A nanobody against a Paenibacillaceae dipeptidyl aminopeptidase

This site posed a problem of mixed chemistry. Greasy side chains, which favor burial, lay among lysines, aspartates and glutamates, which need water or a polar partner. A binder had to cover the first kind without stranding the second. The target was a dipeptidyl aminopeptidase from Paenibacillaceae, possibly just one domain of it, and the binder was a nanobody. Every structure and verdict here came from computation, not from an assay.

Target: MECIVHFDVVHPDQVKELRGLIMLEAGKAPTEADFLGMFKDMGYELRLSDKDKLVFTPLNANADYKEIRIRNLDTGEDTYVEDRNLKSVISNLLPPQSKPL

Starting nanobody: EVQLVESGGGLVQPGGSLRLSCTASGMLFRIEAMGWYRQAPGNQRELAATITSDGSTNYADSVKGRFTISRDKNTVYLQMNSLKPEDTAVYYCHLSLRFGPSARFNYWGQGTQVTVSS

Numbering runs sequentially along each chain, not by an antibody scheme. In the starting model, binder Leu28 and Phe29 in CDR1 lay against a patch around target Phe35 and Leu54, while Phe99, Ala103 and Phe105 in CDR3 gathered around target Leu73. All substitutions were in the binder, and each mutant was built on and compared with the best design so far, called the working design.

Mutant 1. With p.Thr52Phe and p.Phe99Leu, the nanobody was expected to be a far weaker binder. Thr52 in CDR2 had made no steady contact, whereas Phe99 had covered target Leu54 and the strand from Ile70 to Leu73. The mutant could not be placed reliably, so the added bulk and the lost ring could not be judged separately.

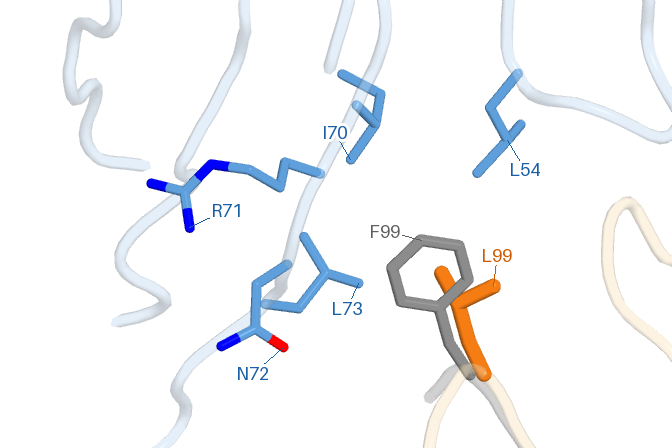
p.Phe99Leu laid onto the earlier pose near target Leu54 and Ile70 to Leu73, with the old side chain gray, the new one orange and target residues blue. Dashes in these pictures mark polar contacts in a single prediction; the text follows the consensus of the predictions, so the two can differ.

Mutant 2. The pair p.Phe29Leu and p.Ser96Arg gave a predicted stronger binder, which became the working design. Phe29 had touched target Ala29, Pro30, Phe35, Leu54 and Leu73; in the shifted pose, leucine kept only Ala29. Position 96 in CDR3 had no steady partner before or after. The contacts did not explain the gain, although a smaller residue at 29 may have let the loops settle differently.

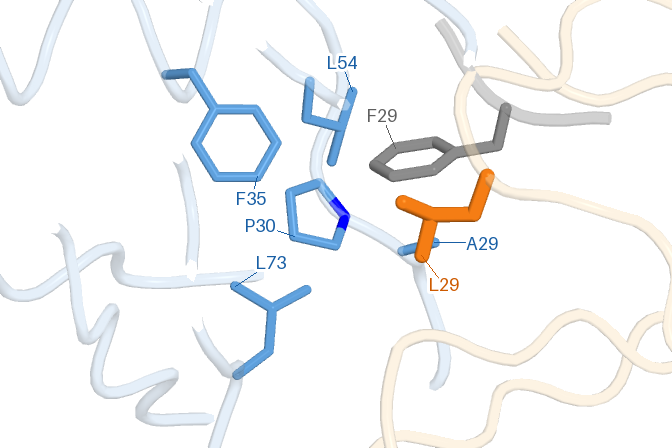
p.Phe29Leu beside target Ala29, Pro30, Phe35, Leu54 and Leu73.

Mutant 3. Combining p.Leu28Tyr with p.Phe105Trp made for a much weaker expected binder. Leu28 had nestled among target Thr31, Phe35, Lys51 and Leu54, and Phe105 had rested on target Lys28, Ala29, Pro30 and Thr75. No dependable complex emerged. Both replacements were larger and carried a polar group, and either might have fitted poorly.

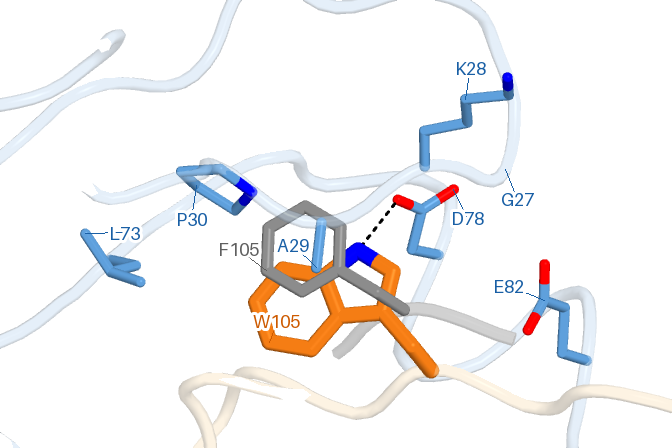
p.Phe105Trp near target Gly27 to Pro30 and Leu73.

Mutant 4. On its own, p.Ala103Trp was expected to make a far weaker binder. The alanine methyl had sat against target Leu73, and with tryptophan the model found no convincing arrangement. The likely reading was that this part of CDR3 lay too close to the target to accommodate an indole.

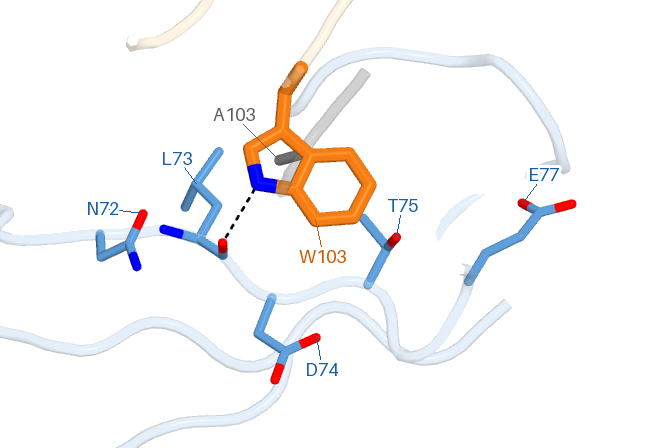
p.Ala103Trp beside target Asn72 to Thr75.

Mutant 5. A much weaker binder was predicted for p.Leu28Val with p.Phe99His, and its position on the target was uncertain. Both original residues had touched target Leu54. Valine has a shorter reach than leucine, and histidine is more polar than phenylalanine, so either could have compromised that nonpolar patch.

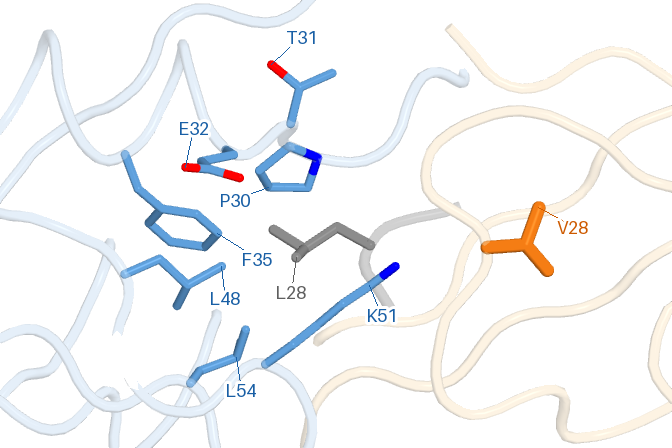
p.Leu28Val laid onto the earlier pose near target Thr31, Phe35, Lys51 and Leu54.

Mutant 6. Together, p.Leu28Phe and p.Thr50Pro yielded an expected stronger binder and were carried forward. Phe28 retained the leucine's partners and added target Glu32 and Leu48. In CDR2, Pro50 met target Val89, where threonine had made no steady contact. The pose moved: binder Leu29 reached target Pro30, binder Glu32 reached target Ile90, and framework Leu47 reached target Asp83, while the backbone hydrogen bond from binder Met27 to target Lys51 disappeared. Broader packing plausibly outweighed that loss, but neither substitution could claim sole credit.

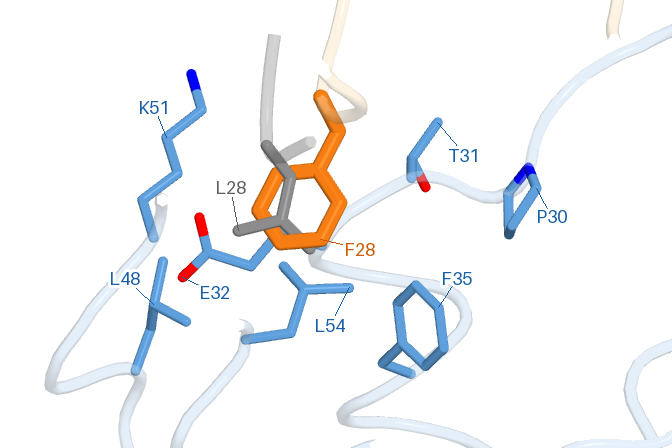
p.Leu28Phe among target Thr31, Glu32, Phe35, Leu48, Lys51 and Leu54.

Mutant 7. The single substitution p.Phe105His was predicted to give a far weaker binder. Phenylalanine had lain across target Lys28 to Pro30 and Thr75, and the histidine version had no trustworthy pose. A flat ring alone was apparently not enough; imidazole is smaller and costs more to remove from water.

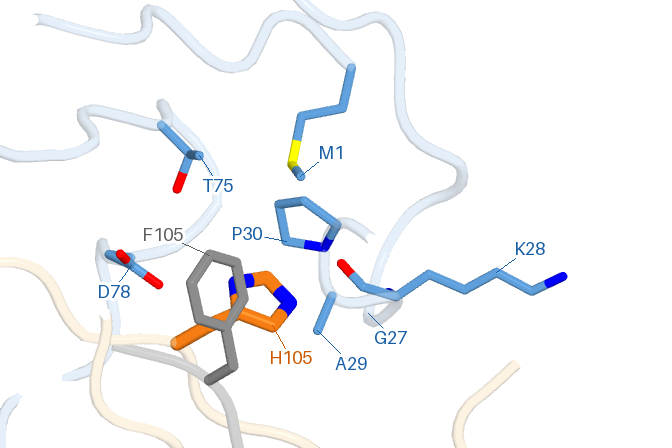
p.Phe105His near target Lys28, Ala29, Pro30 and Thr75.

Mutant 8. Carrying p.Phe28Leu and p.Glu32Tyr, this one was expected to be a much weaker binder. Phe28 had occupied the patch around target Phe35, and binder Glu32 in CDR1 had leaned on target Ile90. The complex could no longer be modelled with confidence. Leucine had served at 28 earlier, so either the shifted pose depended on the ring or tyrosine was unwelcome at 32.

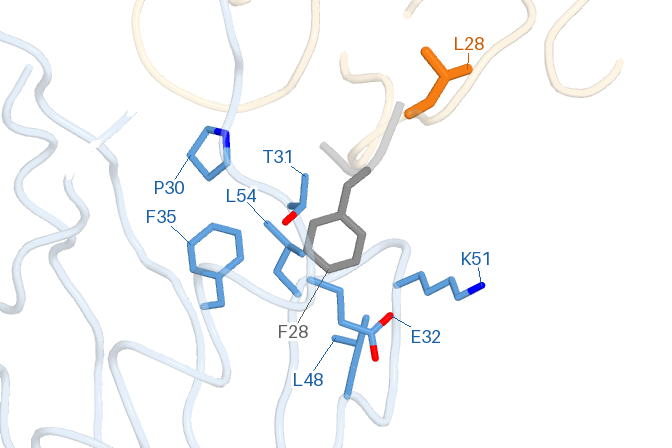
p.Phe28Leu among target Thr31, Glu32, Phe35, Leu48 and Leu54.

Mutant 9. After p.Thr57Phe, the nanobody was expected to be about as strong a binder as before, and the working design stayed as it was. Threonine and phenylalanine alike only grazed target Val89, suggesting that this CDR2 position lay too near the rim for a ring to help. Binder Arg96 lost a contact it had by then made with target Ile90.

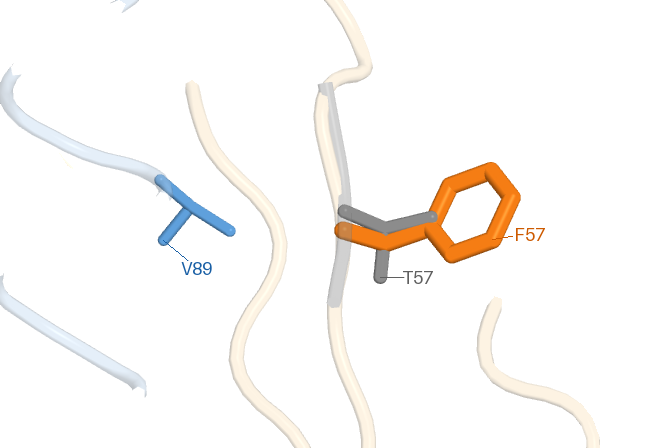
p.Thr57Phe near target Val89.

Mutant 10. Introducing p.Asn106Asp in CDR3 produced a predicted stronger binder, which took over as the working design. Asparagine had simply rested against target Tyr80, whereas aspartate formed a hydrogen bond with it. Binder Arg96 also left target Ile90 and hydrogen-bonded to Tyr80. A carboxylate is a good acceptor for a tyrosine hydroxyl, and this small polar network probably accounted for the gain.

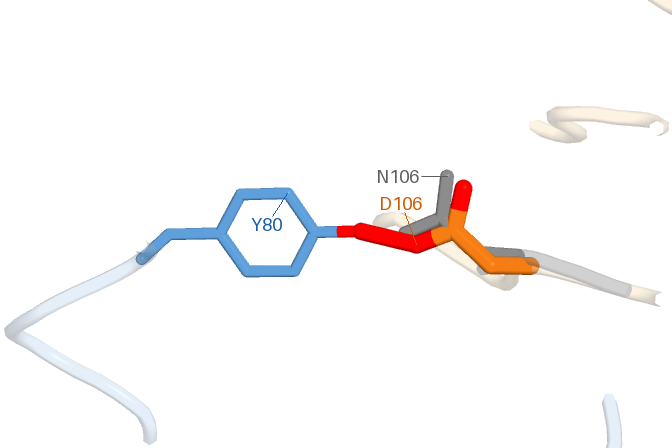
p.Asn106Asp beside target Tyr80.

Mutant 11. The p.Leu97Pro nanobody was expected to be a far weaker binder. Leu97 had only brushed target Ala29, and proline made no steady contact. Binder Phe28 lost target Leu48, and binder Leu29 lost target Ala29 and Pro30. New contacts, including a backbone hydrogen bond from binder Phe99 to target Leu73, did not compensate. Proline's constrained backbone may have reshaped CDR3 and disturbed neighboring CDR1.

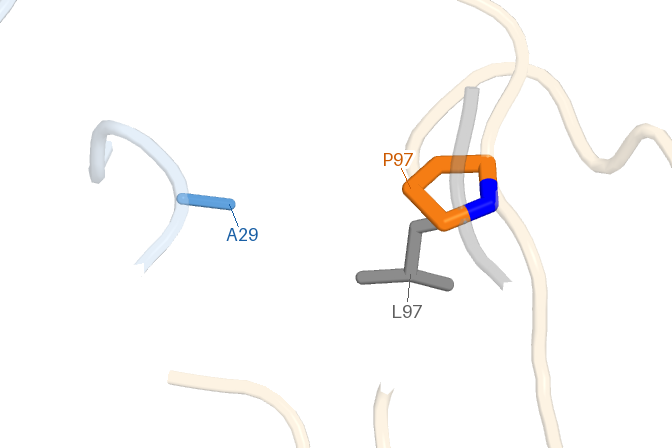
p.Leu97Pro near target Ala29.

Mutant 12. For p.Phe99Gln with p.Ala103Tyr, the prediction was a much weaker binder with no reliable placement. Both original side chains had touched target Leu73. Glutamine put an amide where a nonpolar ring had been, and tyrosine repeated the bulk tried at 103 in mutant 4. Either could have been responsible.

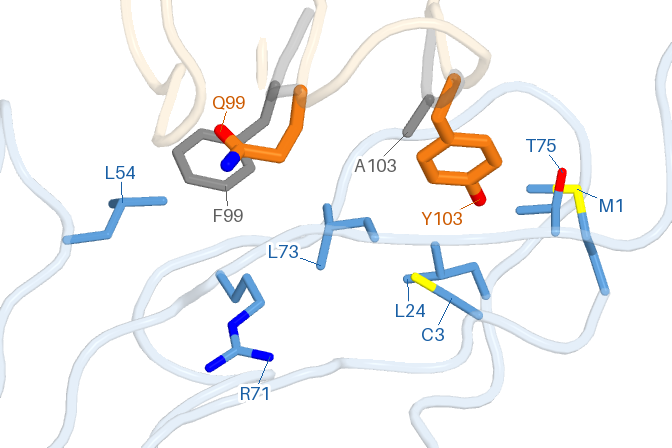
p.Phe99Gln and p.Ala103Tyr near target Leu54, Arg71, Leu73 and Thr75.

Mutant 13. Pairing p.Leu29Tyr with p.Phe99Ile gave a far weaker expected binder. Tyr29 kept target Ala29 and Pro30, added Leu54 and hydrogen-bonded to the Pro30 backbone. Ile99, however, held only target Leu73, giving up Leu54, Ile70 and Asn72, and binder Pro50 came off target Leu86 and Val89. The losses seemed to outweigh what tyrosine added, although tyrosine itself may have displaced its neighbors.

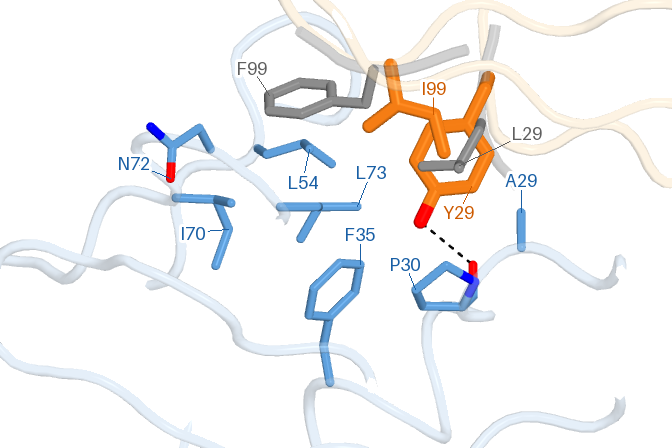
p.Leu29Tyr and p.Phe99Ile near target Ala29, Pro30, Leu54, Ile70 and Leu73.

Mutant 14. A weaker binder was expected from p.Asp54Gly and p.Asn58Lys, both in CDR2. Glycine abandoned the contact that aspartate had made with target Leu93. Asn58 had hydrogen-bonded to target Asn85 and Ser88, whereas lysine merely lay against Ile90. The pose shifted, and binder Glu32 and Leu47 lost their contacts with target Ile90 and Asp83. A short amide may have suited the polar side of this helix better.

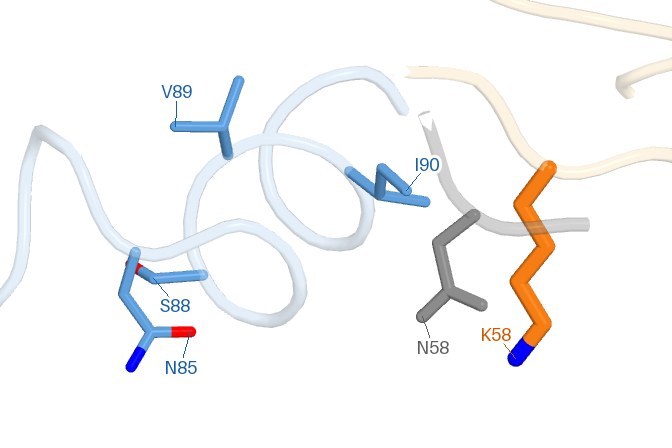
p.Asn58Lys near target Asn85, Ser88, Val89 and Ile90.

Mutant 15. With p.Arg96Ala and p.Gly100Leu, the prediction was for a weaker binder. Arg96 had provided a hydrogen bond to target Tyr80 and a salt bridge to Glu82, and alanine made neither. Leu100 in CDR3 only skimmed target Arg71 and Asn72, little more than glycine had, and binder Leu29 lost target Ala29. The missing polar links were a plausible cause, though not an isolated one.

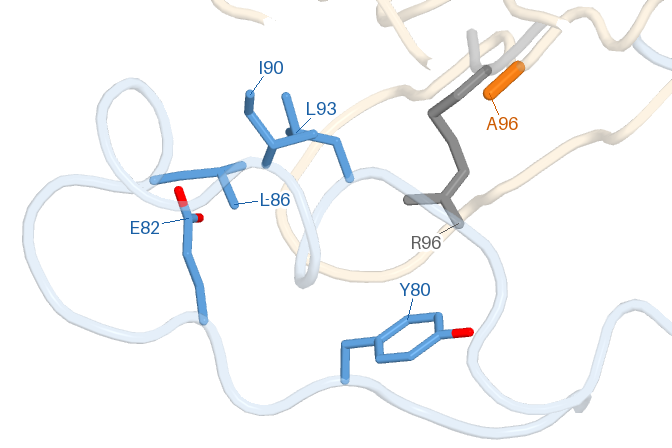
p.Arg96Ala near target Tyr80 and Glu82.

Mutant 16. The combination of p.Thr52Glu and p.Phe99Leu was expected to be a weaker binder. Thr52 had by now settled against target Val89, Ile90 and Leu93, and glutamate lost all three as the pose moved. Leu99 kept the phenylalanine's partners and added a backbone hydrogen bond with target Leu73. That pointed tentatively to the charge at 52, a poor match for a greasy helix face.

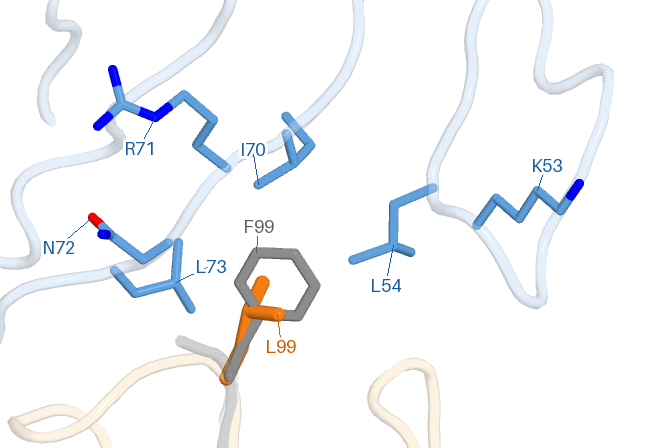
p.Phe99Leu beside target Leu54 and Ile70 to Leu73.

Mutant 17. Making p.Phe28Leu alongside p.Phe105Ser left a far weaker predicted binder that could not be positioned with confidence. Phe28 had covered the patch around target Phe35, and Phe105 had spanned target Met1, Lys28 to Pro30 and Thr75. Both substitutions shed nonpolar surface, but their shares of the loss were unknown.

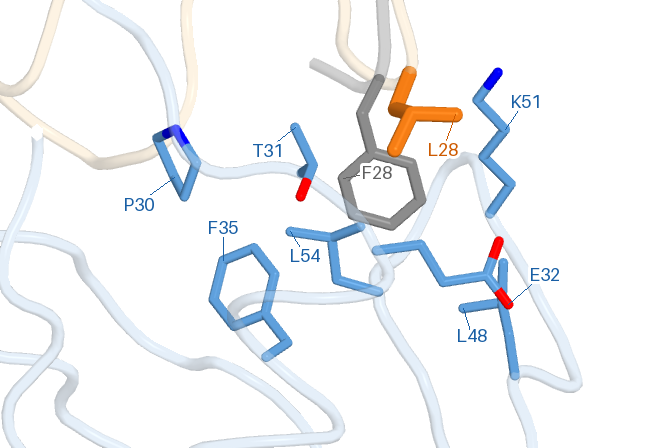
p.Phe28Leu laid onto the earlier pose near target Phe35, Leu48 and Leu54.

Mutant 18. The p.Leu29Asn and p.Asp106Phe nanobody was expected to be a much weaker binder. Asn29 left target Ala29 and Pro30 and scarcely reached target Asp52. Phe106 still touched target Tyr80 but lacked the hydrogen bond, and binder Arg96 lost its own bond to Tyr80 and returned to Ile90. Each substitution appeared to put the opposite chemistry to what its surroundings favored.

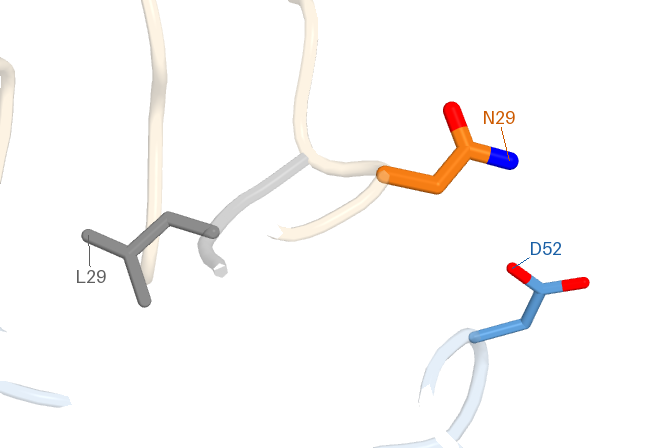
p.Leu29Asn near target Asp52, with the old binder laid onto the new pose.

The best design overall was mutant 10, carrying p.Leu28Phe, p.Phe29Leu, p.Thr50Pro, p.Ser96Arg and p.Asn106Asp. It was expected to be a far stronger binder than the starting nanobody, although its modelled interface was only moderately certain.

Final nanobody: EVQLVESGGGLVQPGGSLRLSCTASGMFLRIEAMGWYRQAPGNQRELAAPITSDGSTNYADSVKGRFTISRDKNTVYLQMNSLKPEDTAVYYCHLRLRFGPSARFDYWGQGTQVTVSS

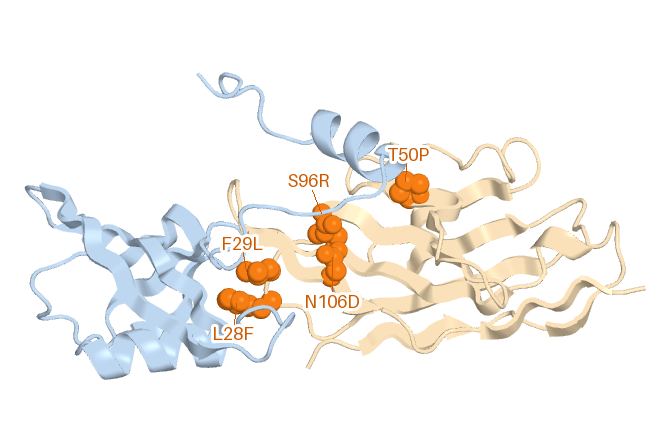
The whole final complex, with the target pale blue, the binder pale orange and side chains that differ from the start as orange spheres.

The predictions favored a nonpolar core: binder Phe28 against target Phe35, Leu48 and Leu54, Leu29 against target Ala29 and Pro30, Phe105 over the target loop from Lys28 to Pro30, and Phe99 across target Leu54, Ile70 and Leu73, where leucine could make similar contacts. Binder position 103 was best left small. Along the target helix from Asn85 to Leu93, they favored compact, uncharged Pro50 and Thr52, with Asn58 supplying hydrogen bonds. At the polar edge, they favored binder Asp106 and Arg96 bonding to target Tyr80, with Arg96 and Arg104 forming salt bridges to target Glu82.

The clearest things to avoid, each predicted from a single substitution, were tryptophan at binder position 103, histidine at 105 and proline at 97, while extra bulk at 57 bought nothing. Paired substitutions argued less firmly against polar residues at 29 or 99, a smaller side chain at 28, a charge at 52, and removing the polar groups at 96 or 106.